Tuning a nanobody against a DUF86 domain-containing protein

The target, a DUF86 domain-containing protein: MSPDHREVLERKLGMLQQFLADLAHYSHLDTPTRRREHYAIERLLQLLCESAADIGLQLLRADGYKLASSYREVFQVMRDRLGLPDDLADSLMDACAMRNVLTHLYDVIDLDRVVAAVEPAIDVYGRYAKWAQWKTDP

The starting nanobody (VHH): QVQLVESGGGLVQPGGRLRLSCAASGFTDDISLMQWYRQSPGTERELVAAIIITTDFTDYGDSVKGRFTISRDNAKTTVYLEMNSLKPEDTATYYCSAVSSGKGYWGRGTQVTVSS

Predicted starting complex, target first:
């Protein structure tokens, strides 16, 4: 991995970790408060997904792969080419698919899923951050 | 059983120092993140500091940035809050929290009182 690629990845990993720390602020709030703050939680979940995929794409580009048209493809190819653990790849794909569900406001169930996603997202993106950090600085 | 136990609180003069500890026990899975919160009577709980256990990334609330430092031991089961240049407005109950296996956990808190 070139020094330029490493510097870009380190900066992007810093952004991911900041979004994760920001989301963690909501982990102490009760359900009614999270419902009132749901736009902030939704935004952070979206930013985490986009950031994780962007990091993934940069890692794949450093490995010579440039064909990725979706979040699902990014994590699938990372599993196949970069050794992203199967369970973590599946969890990331599920978290990113949840992003689309979280933006549909036709049903109270969707909002309930937003407020319940805080702790699971912390775990998924925390595990990803560890893995990505290791891939950037072996 | 899962437990978070805070210690190290007490009475200290303005400008003084304290070190809080939060010992985690009974976790069967890795802890992803640990945090310190504080709350004074009649106020909302406020984030003090966070550490992403897996990467050691740290973040701080604006009111404590530059004065407080979060850290952890090598076993990743105890986090510390080093509090310097303490002010009367830092008086609060300080709570530890952890996220593991998609669940949040909280301690019972430890009291910090800053007064002359």
């Amino acid at each position: 991995m070139s020094p330029d690629h490493r510097e870009v990845l380190e900066r992007k990993l810093g952004m991911l970790q900041q979004f994760l720390a920001d989301l963690a602020h909501y982990s102490h709030l009760d359900t009614p408060t999270r419902r009132r703050e749901h736009y902030a939680i939704e935004r952070l979940l979206q930013l985490l997904c986009e950031s994780a995929a962007d990091i993934g794409l940069q890692l794949l580009r450093a490995d010579g792969y440039k064909l990725a048209s979706s979040y699902r493809e990014v994590f699938q190819v990372m599993r196949d080419r970069l050794g992203l653990p199967d369970d973590l790849a599946d969890s990331l794909m599920d978290a990113c698919a949840m992003r689309n569900v979280l933006t549909h406001l036709y049903d109270v169930i969707d909002l309930d899923r937003v407020v319940a996603a805080v702790e699971p997202a912390i775990d998924v993106y925390g595990r990803y951050a560890k893995w990505a950090q290791w891939k950037t600085d072996p | 059983q899962v437990q978070l136990v805070e210690s190290g609180g007490g009475l200290v003069q303005p400008g003084g120092r304290l070190r809080l500890s939060c010992a985690a026990s009974g976790f069967t899975d890795d802890i992803s993140l640990m945090q310190w919160y504080r709350q004074s009577p009649g106020t909302e709980r406020e984030l003090v500091a966070a550490i992403i256990i897996t990467t050691d990334f740290t973040d701080y609330g604006d009111s404590v940035k530059g004065r407080f430092t979060i850290s952890r031991d090598n076993a990743k089961t105890t986090v510390y809050l080093e509090m310097n240049s303490l002010k009367p407005e830092d008086t609060a109950t300080y709570y530890c929290s952890a996220v593991s296996s998609g669940k949040g956990y909280w301690g019972r808190g430890t009291q910090v009182t800053v007064s002359s």

The site lies on target helices, from G14 to H28 and from E119 to Q133. The nanobody meets it with all three CDR loops, while framework residues Y37, R45 and W106 rest against the target's H28. Numbering runs sequentially along each chain and follows no antibody scheme.

Every structure and every effect on binding described here is computed, not measured. Each step makes substitutions in the nanobody and is compared with the working design, the best so far, which begins as the starting sequence.

1. What does V99A do in CDR3? It brings a large predicted loss. Valine packs against the target's E119 and I122, whereas the alanine variant has no reliable placement on the target. Removing two methyl groups probably leaves that patch underfilled, and the valine stays.

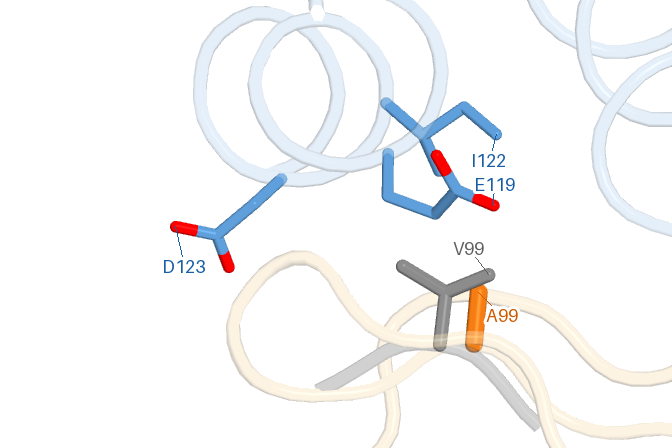
V99A beside target residues E119, I122 and D123, with the old side chain gray, the new one orange and the target's residues blue. Each close-up shows one of several predicted models, with close polar atoms joined by dashes; the text follows the consensus of the predictions, so the two can differ.

2. How does S100N fare next door? The result is a predicted loss, so serine is kept. Either side chain only grazes the target's D123, but with asparagine the binder's S32 stops packing on D123 and G102 loses its backbone hydrogen bond to it. The cost may be indirect, through a shift in the loop.

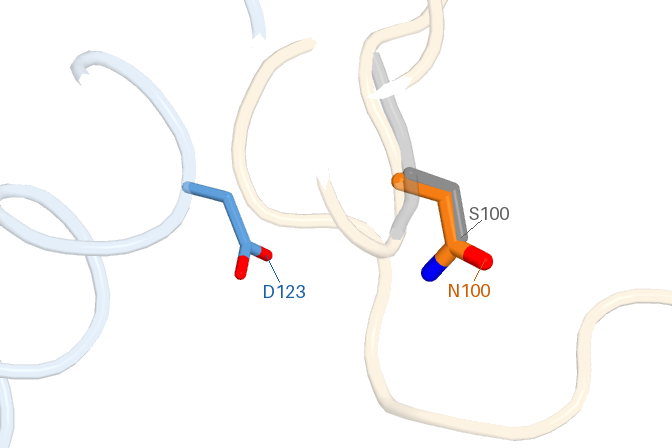
S100N beside the target's D123.

3. What about L33W in CDR1 with S101T in CDR3? Together they give a large predicted loss and are dropped. Leucine lies against the target's A24 and I122, and S101 hydrogen-bonds to D123 through its backbone. The variant's position is uncertain. Tryptophan may be too bulky here, though the threonine could also contribute.

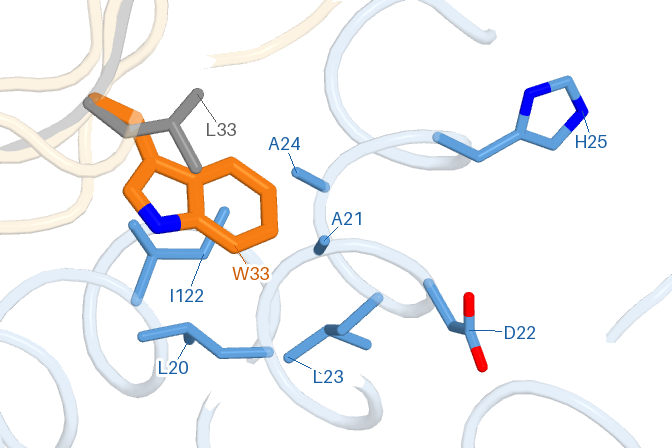
L33W laid onto the earlier pose, with the target's L20 through H25 and I122.

4. What follows from pairing S32Y with S101Q? A large predicted loss follows, and neither is kept. Both serines hydrogen-bond to the target's D123, and S32 in CDR1 also packs against it. With the longer side chains, no dependable complex emerges. Crowding around D123 is plausible, but cannot be pinned on either substitution.

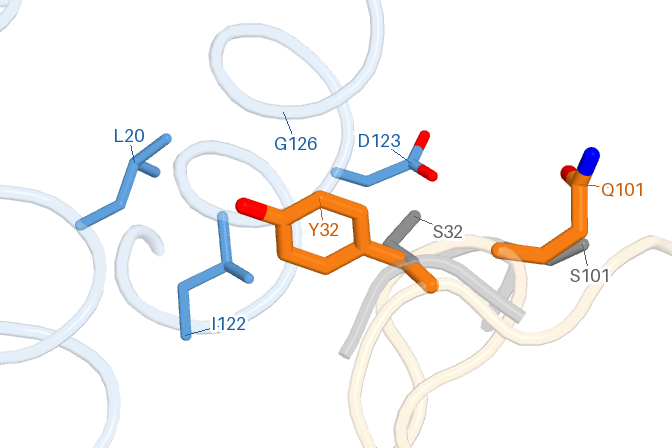
S32Y and S101Q near the target's L20, I122, D123 and G126.

5. How does V99G compare with the working design? It shows a large predicted loss and is set aside. Glycine has no side chain to replace valine's packing on the target's E119 and I122, and the binding arrangement becomes unclear. Added backbone flexibility may compound the missing bulk.

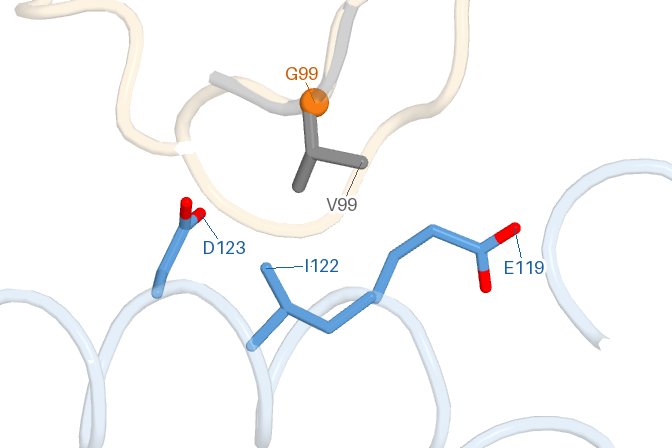
V99G laid onto the earlier pose, with the target's E119, I122 and D123.

6. What happens with I52E in CDR2 and S101K in CDR3? The predicted loss is large, and the working design stands. Isoleucine packs on the target's Q17 and L20, where a charged glutamate would probably be costly to bury. Lysine might seem a good partner for the target's D123, but the model cannot place this variant with confidence, and the two effects remain entangled.

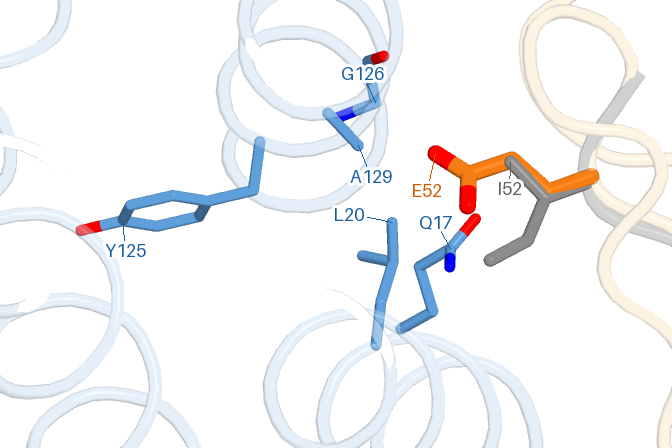
I52E laid onto the earlier pose, with the target's Q17, L20, Y125, G126 and A129.

7. And F57M in CDR2 together with S100V? This pair is rejected with a large predicted loss. F57 lays its ring against the target's Q17 and Q18, while S100 hardly reaches D123. No trustworthy new contacts can be read. Flexible methionine may be a poor stand-in for a flat ring, but step 2 suggests position 100 matters too.

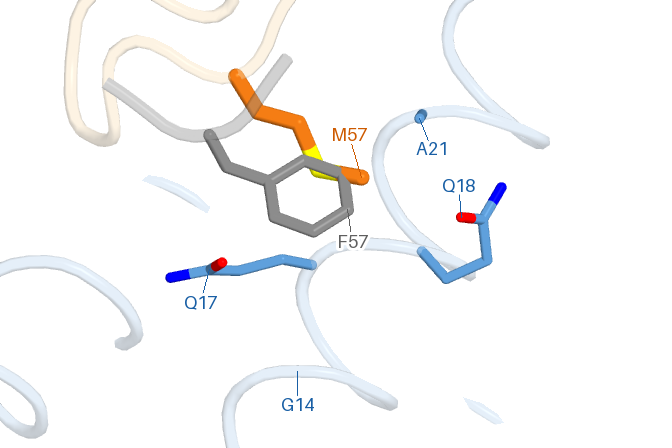
F57M near the target's G14, Q17, Q18 and A21.

8. What does an aromatic ring do in V99F? It produces a large predicted loss, so valine remains. The snug contact with the target's E119 and I122 gives way to an unresolved fit. Since alanine and glycine also lose, this spot seems to need a particular size and shape, which valine's compact branch supplies.

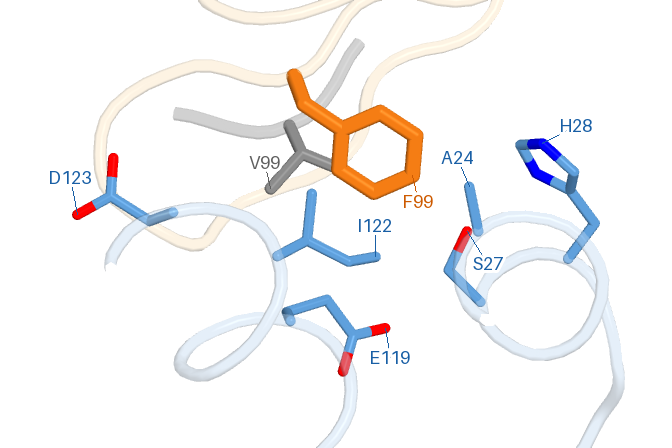
V99F among the target's A24, S27, H28, E119, I122 and D123.

9. How do T55H in CDR2 and G102K in CDR3 work together? They incur a large predicted loss and go no further. T55 hydrogen-bonds to the target's Q17 and packs on Q17, A129 and Q133, while G102 offers its backbone to D123. The variant has no convincing docking position. Histidine could crowd threonine's niche, or lysine could restrict a bend that glycine allows.

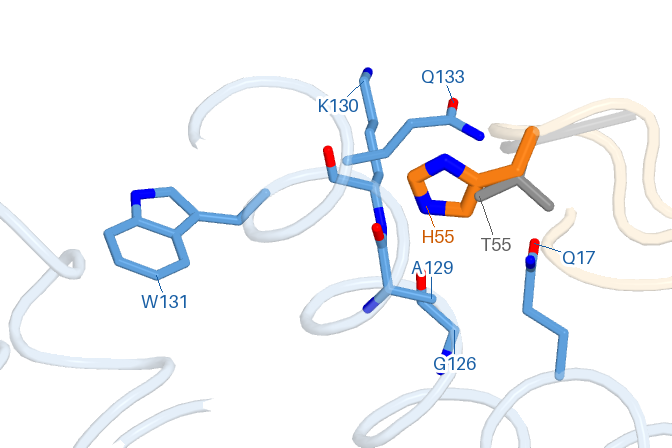
T55H laid onto the earlier pose, with the target's Q17, G126, A129, K130, W131 and Q133.

10. What comes of F57S with S101H? A large predicted loss rules the pair out, leaving its placement in doubt. Serine is too small to cover the target's Q17 and Q18 as phenylalanine does, and histidine adds bulk where the binder's backbone meets D123. Either could be responsible. Position 101 has only changed alongside other residues, so its own preference is unknown.

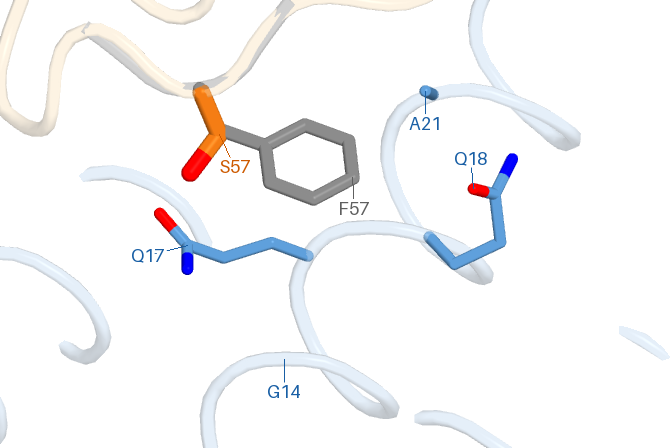
F57S laid onto the earlier pose, with the target's G14, Q17, Q18 and A21.

11. What is the effect of L33A plus I52V? It is a large predicted loss, and both original residues stay. L33 covers the target's A24 and I122, and I52 covers Q17 and L20. Trimming both leaves no well-defined complex, perhaps because too much nonpolar packing disappears at once.

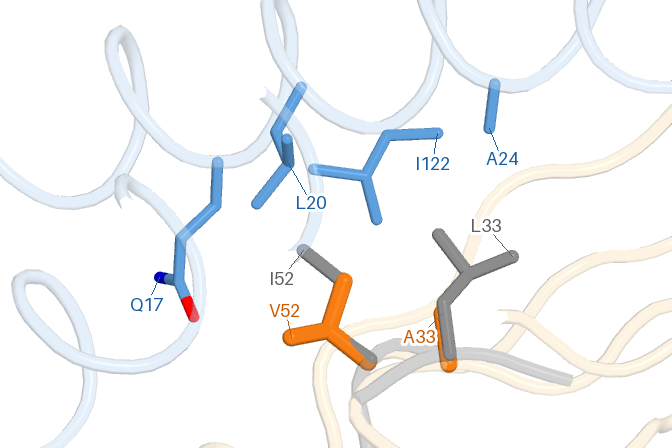
I52V and L33A laid onto the earlier pose, with the target's Q17, L20, A24 and I122.

12. What do T54I and D59N do in CDR2? They bring a predicted gain, and both enter the working design. Threonine hydrogen-bonds to the backbone of the target's G126 and packs on K130. Isoleucine gives up that bond but packs across G126, R127 and K130, where the long basic side chains offer nonpolar stems. Asparagine keeps aspartate's hydrogen bond to the target's Q18 and its packing on A21, while removing a negative charge close to D22. The binder's T55 loses its packing on Q133. Broader packing and reduced repulsion are both plausible reasons, and this step cannot separate them.

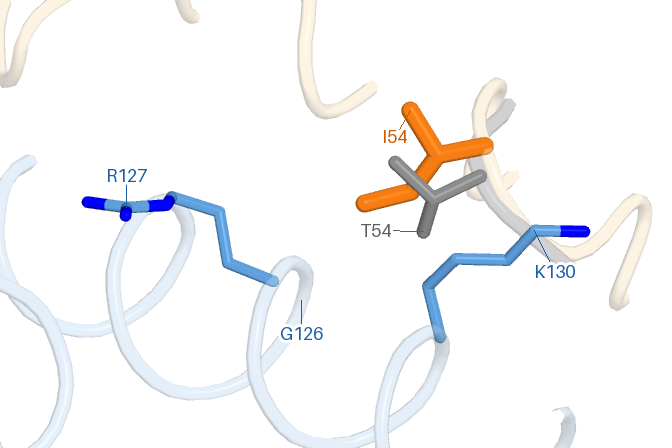
T54I against the target's G126, R127 and K130.

13. On this background, what about F57M with G102H? The outcome is a large predicted loss, so neither carries forward. The working design has F57 on the target's Q17 and Q18, and the backbone of G102 bonded to D123, but the variant's contacts cannot be trusted. Each position has appeared in a losing pair before, so either may be at fault.

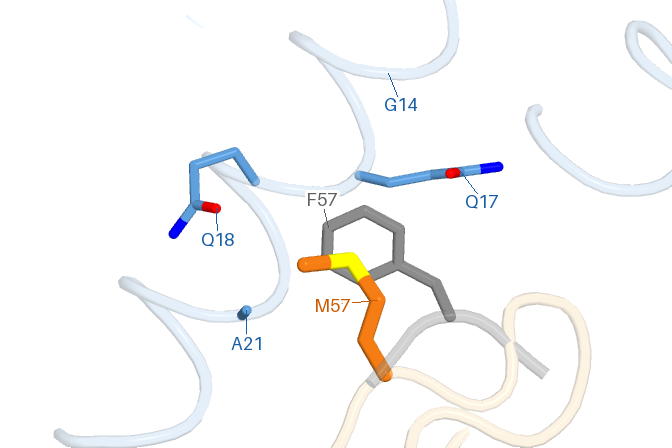
F57M with the target's G14, Q17, Q18 and A21.

14. What does one extra methyl group do in S32T? It yields a large predicted gain and joins the working design. Threonine retains serine's hydrogen bond and packing with the target's D123, and now also packs on I122 and G126. The methyl probably fills a small gap that serine leaves open and tyrosine may overfill. The gain comes even though the binder's T55 stops packing on Q17, and S101 and G102 lose their backbone bonds to D123. Those bonds appear dispensable in this design.

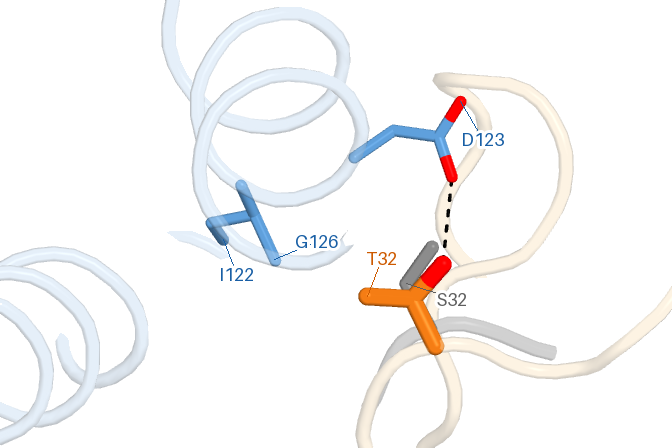
S32T against the target's I122, D123 and G126.

15. How does T32S fare alongside K103R in CDR3? The pair shows a large predicted loss, and the working design keeps T32 and K103. Serine still bonds to and packs on the target's D123, but no longer covers I122 and G126. Lysine and arginine alike only brush the target's E119. Given step 14, losing the methyl is the likely cause, although arginine is not tested alone.

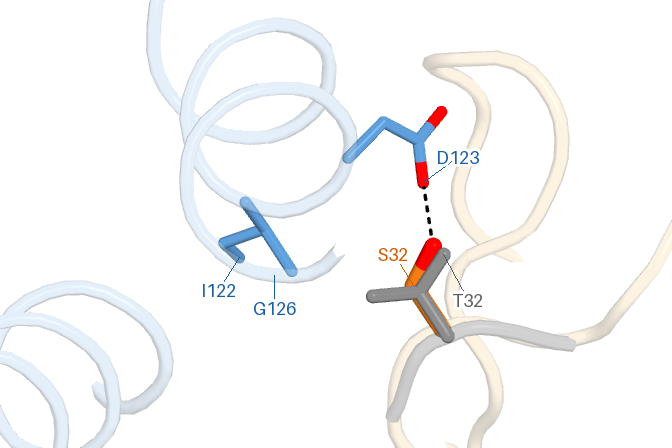
T32S beside the target's I122, D123 and G126.

16. What results from F57L with G104P in CDR3? A large predicted loss results, and both are discarded. F57 packs on the target's Q17 and Q18, while G104 makes only glancing contact with E119. The variant lacks a credible bound position. Leucine may miss the ring's flat surface, or rigid proline may distort the loop.

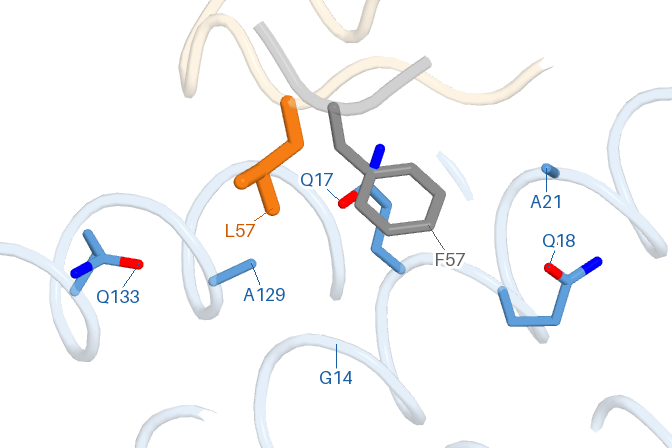
F57L near the target's G14, Q17, Q18, A21, A129 and Q133.

The best design overall comes from step 14 and carries S32T, T54I and D59N. It shows a large predicted gain over the start, and its interface is modelled with confidence.

Its sequence: QVQLVESGGGLVQPGGRLRLSCAASGFTDDITLMQWYRQSPGTERELVAAIIIITDFTNYGDSVKGRFTISRDNAKTTVYLEMNSLKPEDTATYYCSAVSSGKGYWGRGTQVTVSS

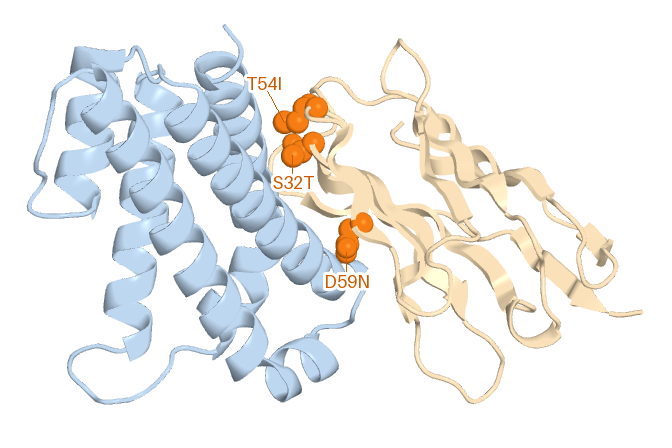
The final complex, with the target pale blue, the nanobody pale orange and the side chains that differ from the start as orange spheres.

So what does this target want? The predictions favor closely fitted, modest side chains around its I122 and D123. The clearest cases are threonine at binder position 32, combining a hydrogen bond to D123 with packing on I122 and G126, and valine at 99, against E119 and I122. Binder residues L33 and I52 supply nonpolar packing on the target's A24 and L20, and F57 covers Q17 and Q18, though these three are only tested in paired substitutions.

The predictions also favor, as a pair, isoleucine at binder position 54 along the target's G126, R127 and K130, and neutral asparagine at 59, bonded to Q18. The binder's T55 bonds to Q17 and its Q35 to A24 and S27, while framework Y37 and R45 hold the target's H28.

They argue against shrinking or enlarging V99 and against asparagine at 100. More tentatively, avoid large rings at 32 or 33, charge at 52, an acid near the target's D22, and replacing F57 or the CDR3 glycines.